Mutating a minibinder against an Actinomycetes regulator

The target is a putative transcriptional regulator from Actinomycetes.

Target sequence: MDETQGYCSVFHRAVELIGRRWNGPIIRALLDGADRFGEIRSRIPGLTDRLLAQRLRELEREGVVERASSATTVHYTLTTKGHSLAPVIESIAQWAAAWEPPGSTSSAQGRSAADSRRR

Starting minibinder: SREEIRIDVPDGAPVVFLSVMDKVEEGSEESKEEILEQAKAELKEVRKILVAESGDPELMAEFFDKKYPQMIEDIEELLAQ

Here is the predicted structure of the unmutated complex.
């Protein structure tokens, strides 16, 4: 593996997968029991049907989700690989809860590092 | 009761939308006009099934028809790329 191009390429791909816009929230919705397209969409404010479809297609190609369709419904289930992301997603959620309180401007919160030690 | 009416936003539009996305990304030989007409026909069939299976068919039809223009606009935007 090339040091410049292949700097821990497995880790890099994992971070890119989880960190791509919308993927974390989508995986979390699936872990929390949503499995229909509309259910996933409704849990994530700001996500359009086009973006959700694109992300689910990518997650399907990555082996994270499986799609099952009938004439009128689309269901998504997590694969074994997808379920194994649960601890990663939970760690992100716990970190966010510790540092990013609800309803605040996220960038402004980073300047209060001294205050976080009291928590 | 009326709670059942609000639970099932029709998932049929995503089925049709995903089919169109697959055709666009895989390079279908069909023209954009042909793909759009096929999508409209498929949405008509989805509507028929959803209305027939609904506990309140008139409300389901009304809800579907309210959403239909946005479904078509989304498909047209996908085809315009």
């Amino acid at each position: 593996m090339d040091e410049t191009q292949g700097y821990c390429s497995v880790f890099h791909r994992a971070v890119e997968l989880i960190g791509r816009r919308w993927n974390g929230p989508i995986i979390r919705a699936l872990l929390d029991g949503a499995d229909r397209f509309g259910e996933i969409r409704s849990r994530i404010p700001g996500l359009t049907d086009r973006l959700l479809a694109q992300r689910l297609r990518e997650l399907e190609r990555e082996g994270v989700v499986e799609r099952a369709s009938s004439a009128t419904t689309v269901h998504y289930t997590l694969t074994t690989k997808g379920h194994s992301l649960a601890p990663v997603i939970e760690s992100i959620a716990q970190w966010a809860a510790a540092w990013e309180p609800p309803g605040s401007t996220s960038s402004a919160q980073g300047r209060s590092a001294a205050d976080s030690r009291r928590r | 009761s009326r709670e059942e009416i609000r639970i099932d936003v029709p998932d049929g539009a995503p089925v049709v939308f995903l089919s169109v996305m697959d055709k666009v990304e895989e390079g279908s030989e069909e023209s954009k006009e042909e793909i759009l007409e096929q999508a409209k026909a498929e949405l008509k069939e989805v509507r028929k099934i959803l209305v027939a299976e609904s506990g309140d068919p008139e409300l389901m039809a009304e809800f579907f028809d309210k959403k239909y223009p946005q479904m078509i606009e989304d498909i047209e935007e996908l085809l315009a790329q």

All structures and changes in binding described here were predicted by computer, and none was measured.

The first mutant had glutamine in place of Glu25 on the binder's first helix, plus tyrosine in place of Asp74 and arginine in place of Glu77 on its third. It ranked worse than the start, which remained the reference. Three negative charges were gone, but neither design could be placed reliably on the target, so contacts offered no explanation.

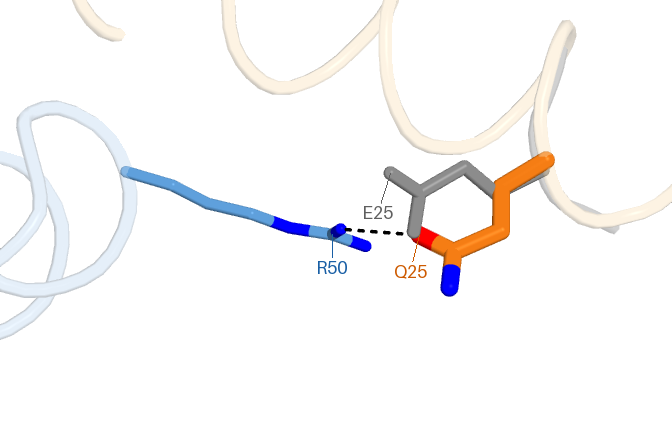
Glutamine in place of Glu25 near target Arg50, with the old binder laid onto the new pose, the old side chain gray, the new one orange and the target blue. Only one of the repeated predictions is pictured each time, with dashes for its possible hydrogen bonds; some don't hold up in repeat predictions, and the text doesn't count them.

With glutamate in place of Lys44 on the second helix and asparagine in place of Asp74 on the third, the binder ranked better and became the reference. It now had a credible pose, in which Asn74 hydrogen-bonded to the target's Asp49 and Glu44 made no lasting contact. An amide can donate a hydrogen bond to a carboxylate that aspartate would repel, though either mutation could have brought the gain.

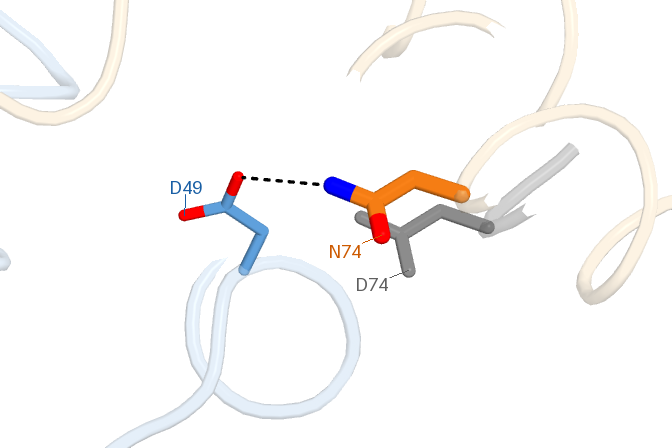
Asparagine in place of Asp74, beside target Asp49.

Threonine in place of Gly12, lysine in place of Phe17 and leucine in place of Val46 together ranked far worse, leaving no dependable pose. On the first helix, Gly12 had formed a backbone hydrogen bond with the target's Thr72, and Phe17 had rested against its Asp49, Arg50 and Ala53. Val46, on the second helix, had also touched Thr72. Larger residues may have crowded that loop, or lysine may have been repelled by Arg50.

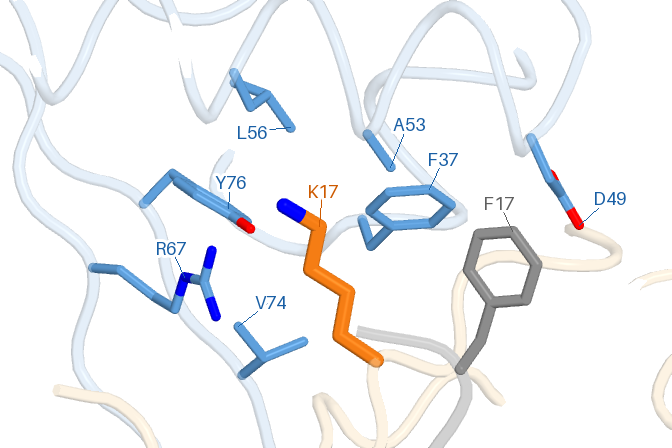
Lysine in place of Phe17, laid onto the earlier pose, with target residues including Phe37, Asp49 and Ala53.

The next mutant, with leucine in place of Val15 and tryptophan in place of Asp22, both on the first helix, ranked far worse. Val15 had nestled against the target's Ala71, Thr72, Thr73 and Val74, while Asp22 had formed salt bridges with its Arg57 and Arg67. The pose became uncertain, perhaps because leucine needed more room or because tryptophan could not balance the arginines' charge.

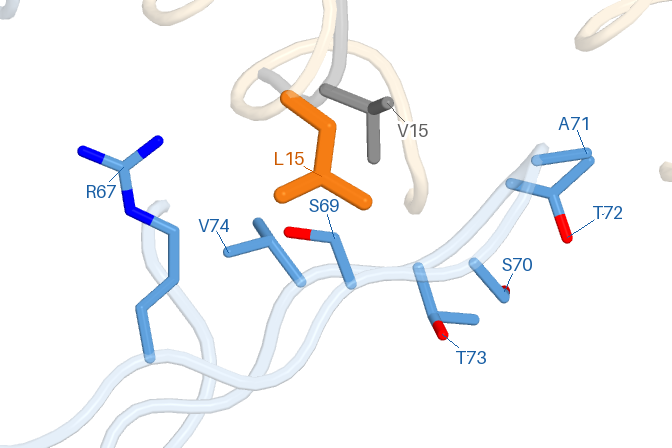
Leucine in place of Val15, laid onto the earlier pose, with target Arg67 and Ser69 through Val74.

Serine in place of Asp11 and tyrosine in place of Val46 also ranked far worse, with no convincing placement. Serine gave up the salt bridge from the binder's first helix to the target's Arg36. Tyrosine put a large ring where valine had met the target's Thr72, and crowding there was a possible cause.

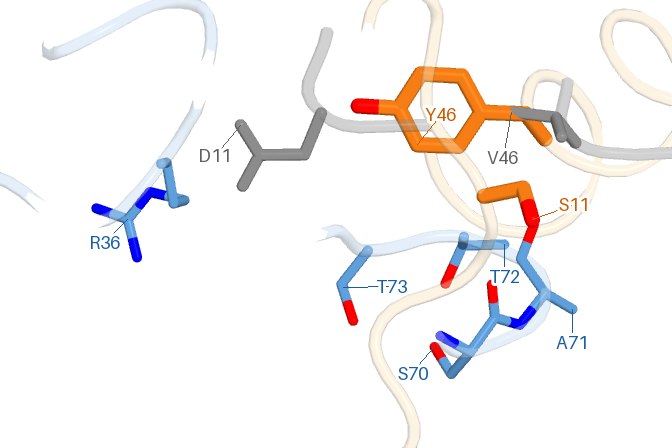
Serine in place of Asp11 and tyrosine in place of Val46, laid onto the earlier pose, with target Arg36 and Ser70 through Thr73.

A mutant carrying alanine in place of Pro10 and methionine in place of Asp11 ranked better and took over as the reference. Met11 traded the salt bridge for close contact with the target's Arg36 and Thr73. The binder's Met21 also reached target Arg50, while its Phe17 left Ala53. Neither residue at position 10 held a contact, but alanine suits a helix better than proline and may have helped indirectly.

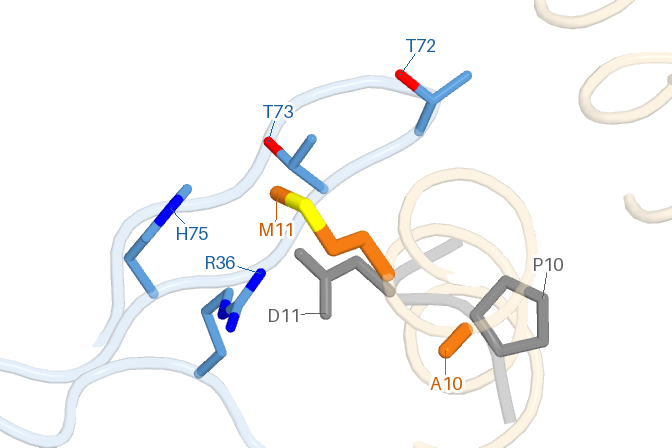
Methionine in place of Asp11 and alanine in place of Pro10, with target Arg36, Thr72, Thr73 and His75.

Three first-helix mutations followed: valine in place of Leu18, proline in place of Asp22 and lysine in place of Glu26. The mutant ranked far worse and could not be positioned with confidence. Leu18 had filled a hydrophobic patch formed by the target's Phe37, Ala53, Val74 and Tyr76, and both acids had paired with its Arg57. A shorter side chain, a helix breaker and a reversed charge were all plausible culprits.

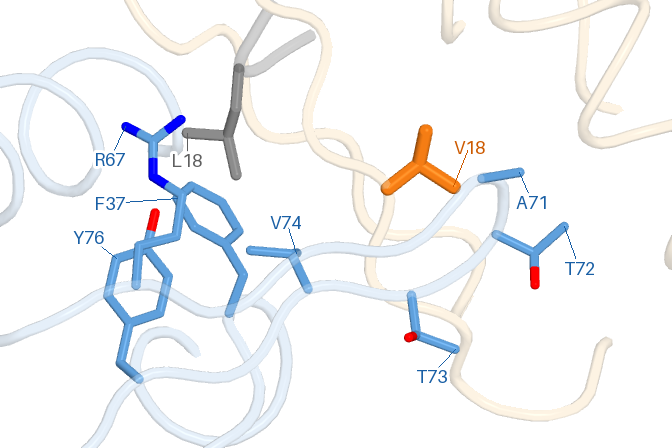
Valine in place of Leu18, laid onto the earlier pose, with target residues including Phe37, Val74 and Tyr76.

Tyrosine in place of Phe17, combined with leucine in place of Phe63, ranked far worse. Phe17 had lain against the target's Asp49 and Arg50, whereas Phe63, on the third helix, had no stable contact with the target. The pose was no longer trustworthy. Tyrosine's hydroxyl may have fitted poorly, or the smaller leucine may have loosened the binder's fold.

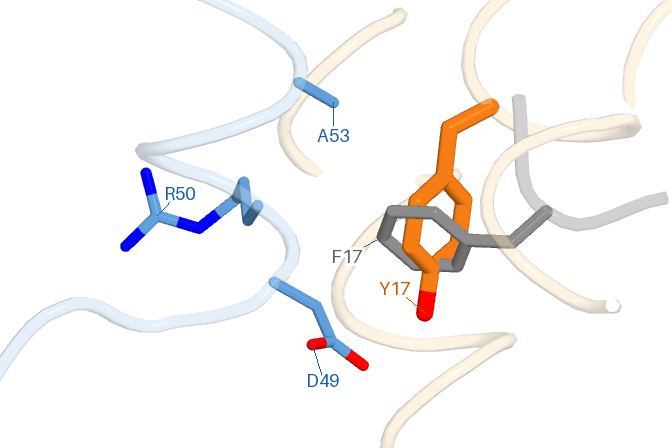
Tyrosine in place of Phe17, with target Asp49, Arg50 and Ala53.

Tyrosine in place of Phe17 returned with asparagine in place of Glu25 and lysine in place of Glu26, and the ranking was far worse. Glu25 had leaned on the target's Arg57, and Glu26 had formed a salt bridge with it. Turning this acidic stretch positive beside an arginine could have contributed to the loss of a clear pose.

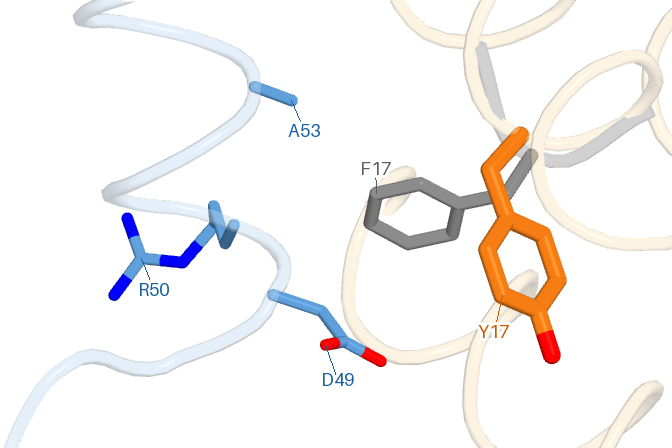
Tyrosine in place of Phe17, laid onto the earlier pose, with target Asp49, Arg50 and Ala53.

Pairing tyrosine in place of Phe17 with tyrosine in place of Met71 gave a mutant that ranked far worse and had no reliable placement. Met71, on the third helix, had made no persistent contact with the target. That turned suspicion toward position 17, although a bulky ring at 71 could have disturbed the binder itself.

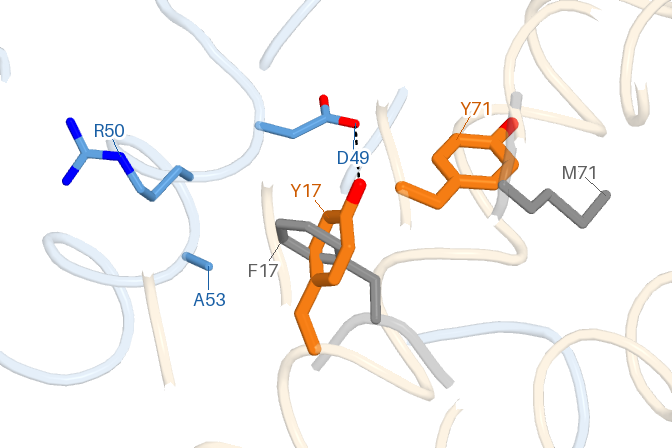
Tyrosine in place of Phe17 and of Met71, with target Asp49, Arg50 and Ala53.

With glutamine in place of Pro14 and lysine in place of Glu25, the binder ranked far worse and its position became doubtful. On the first helix, Pro14 had sat against the target's Phe37 and Glu25 against its Arg57. A long polar side chain may have suited the aromatic ring poorly, and lysine would be expected to repel the arginine.

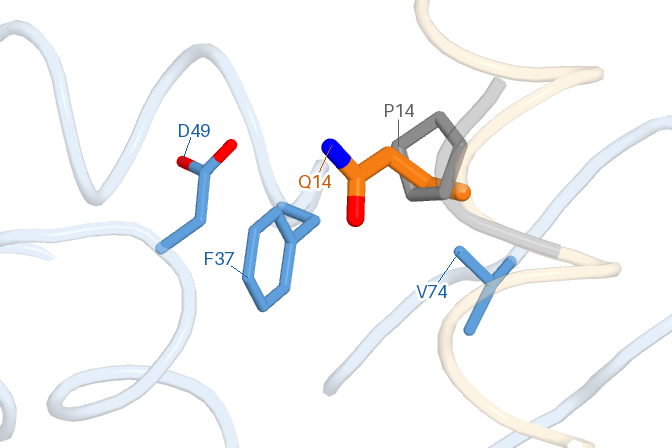
Glutamine in place of Pro14, laid onto the earlier pose, with target Phe37, Asp49 and Val74.

Alanine in place of Glu3 on the first helix and glycine in place of Lys67 on the third ranked worse. Neither position held a contact before or after. Even so, the binder's Met11 left target Thr73 and its Gly12 lost the backbone bond to Thr72, while its Val46 gained contact with Thr72. The effect seemed indirect, perhaps a small shift along that loop.

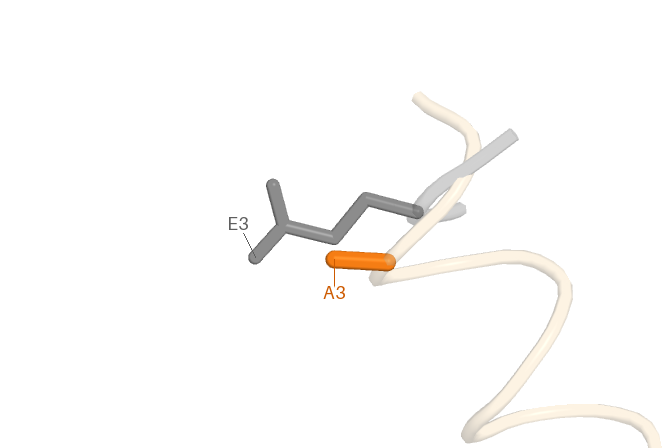
Alanine in place of Glu3, with the old binder laid onto the new pose and no target residue near enough to draw.

Another mutant combined isoleucine in place of Leu18, methionine in place of Asp22 and glutamine in place of Glu25. It ranked far worse, without a credible pose. Isoleucine branches closer to the backbone than leucine and may have fitted less well against the target's Val74 and its neighbors. The other mutations removed negative charge near the target's Arg57, including Asp22's salt bridges.

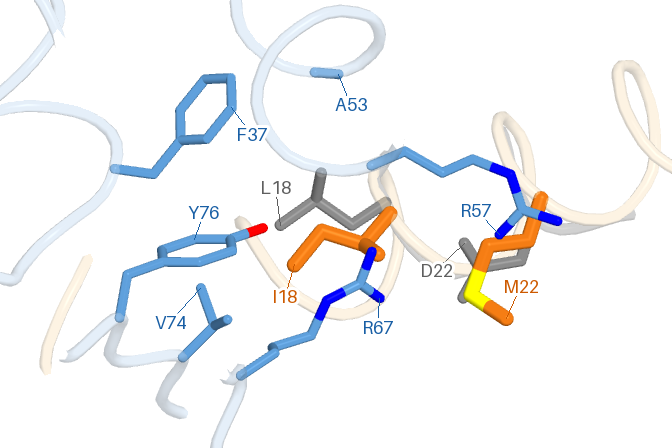
Isoleucine in place of Leu18 and methionine in place of Asp22, laid onto the earlier pose, with target residues including Arg57, Arg67 and Val74.

The ranking was far worse for alanine in place of Gly12, phenylalanine in place of Leu18 and alanine in place of Glu26, and the pose was again uncertain. Even a methyl group might have hindered Gly12's close backbone approach to the target's Thr72. Phenylalanine was hydrophobic but perhaps the wrong shape for Leu18's patch, and Ala26 could not pair with the target's Arg57.

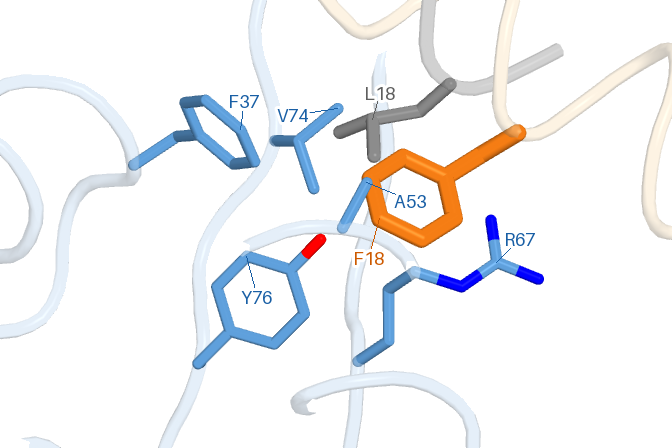
Phenylalanine in place of Leu18, with target Phe37, Ala53, Arg67, Val74 and Tyr76.

Tyrosine in place of Phe17, this time with proline in place of Lys32, ranked far worse and gave no dependable pose. Lys32 had not engaged the target, but proline could have distorted the second helix. Tyr17 had now fared badly with four different sets of partners, suggesting that its hydroxyl was unwelcome near the target's Asp49 and Arg50, though it was never tested alone.

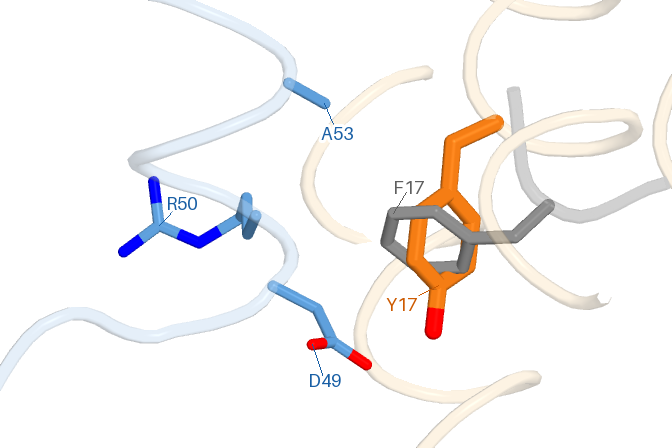
Tyrosine in place of Phe17, shown with target Asp49, Arg50 and Ala53.

Aspartate in place of Met11, alanine in place of Pro14 and glycine in place of Lys67 ranked far better, and this mutant became the reference. Asp11 kept methionine's contacts with the target's Arg36 and Thr73, restored the Arg36 salt bridge and hydrogen-bonded to the backbone of Phe37 and Gly38. Ala14 still touched Phe37, and Gly67 made no contact. The binder's Ile7 reached target Gly38 and Glu39, and its Asp8 paired with Arg36, while its Phe17 left Asp49 and its Leu18 left Phe37 and Tyr76.

Removing the proline may have let the first helix seat differently. That could explain why aspartate did well here after an earlier gain had accompanied its removal, but no mutation was isolated.

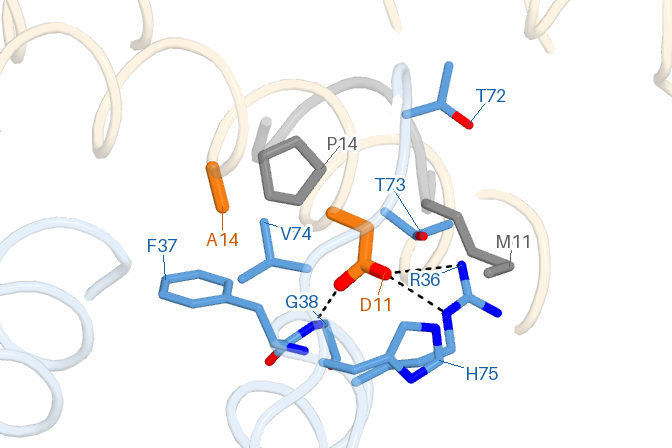
Aspartate in place of Met11 and alanine in place of Pro14, with target Arg36 through Gly38 and Thr72 through His75.

Threonine in place of Asp8 and alanine in place of Asp22 ranked far worse. Thr8 only grazed the target's Arg36, and Ala22 only brushed its Arg57, so the salt bridges from both positions were gone. The binder's Leu18 also lost touch with target Arg67. Its Glu26 picked up a salt bridge to Arg57, apparently too little to compensate.

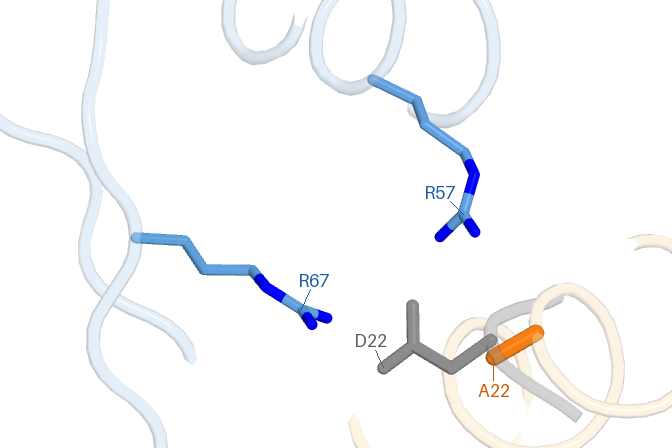
Alanine in place of Asp22, with target Arg57 and Arg67.

A mutant with tryptophan in place of Asp11 and tyrosine in place of Leu50 ranked far worse and could not be placed with any certainty. Tryptophan could not reproduce aspartate's salt bridge to the target's Arg36 or accept hydrogen bonds from the nearby backbone. Leu50, on the binder's second helix, had touched the target's Thr72, where tyrosine may have been too bulky.

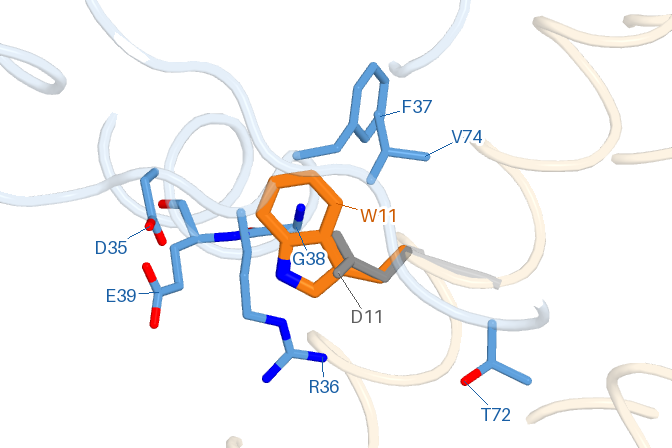
Tryptophan in place of Asp11, laid onto the earlier pose, with target Asp35 through Glu39, Thr72 and Val74.

The best design overall was the one that brought in Ala14 and Gly67 and restored Asp11, carrying forward Ala10, Glu44 and Asn74. It ranked far better than the start and had a confidently predicted interface.

Final minibinder: SREEIRIDVADGAAVVFLSVMDKVEEGSEESKEEILEQAKAELEEVRKILVAESGDPELMAEFFDKGYPQMIENIEELLAQ

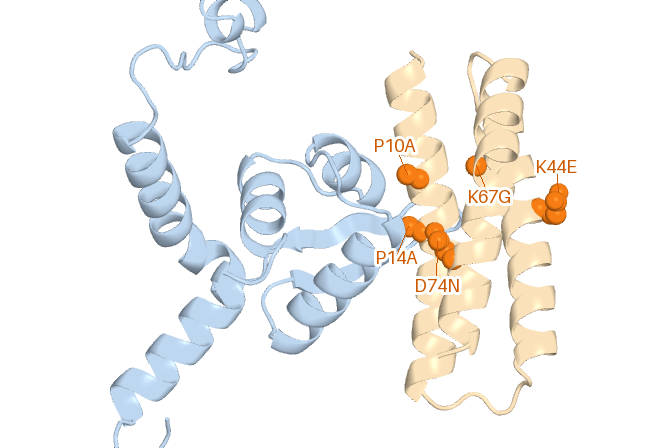
The final complex, with the target pale blue, the binder pale orange and side chains that differ from the start as orange spheres.

For this target, the predictions favored a binder that presented acids to its arginines, mostly from the first helix. Asp8 and Asp11 paired with target Arg36, Asp22 with Arg57 and Arg67, Glu25 with Arg57 and Arg61, and the third helix's Glu77 with Arg50.

Between the acids, they favored a closely fitted nonpolar face. The binder's Ile7 lay against target Gly38, Glu39 and Ser42, its small Ala14 against Phe37, and its Val15 along Ala71 to Val74. Its Phe17, Leu18 and Met21 gathered around target Ala53, while its Gly12 backbone and the second helix's Ile49 and Leu50 met target Thr72.

The changes to avoid, judging from mutants that always carried several at once, were neutral or positive residues at binder positions 8, 22 and 25, extra bulk at 12, 15, 46 or 50, tyrosine or lysine at 17, and even close relatives of leucine at 18.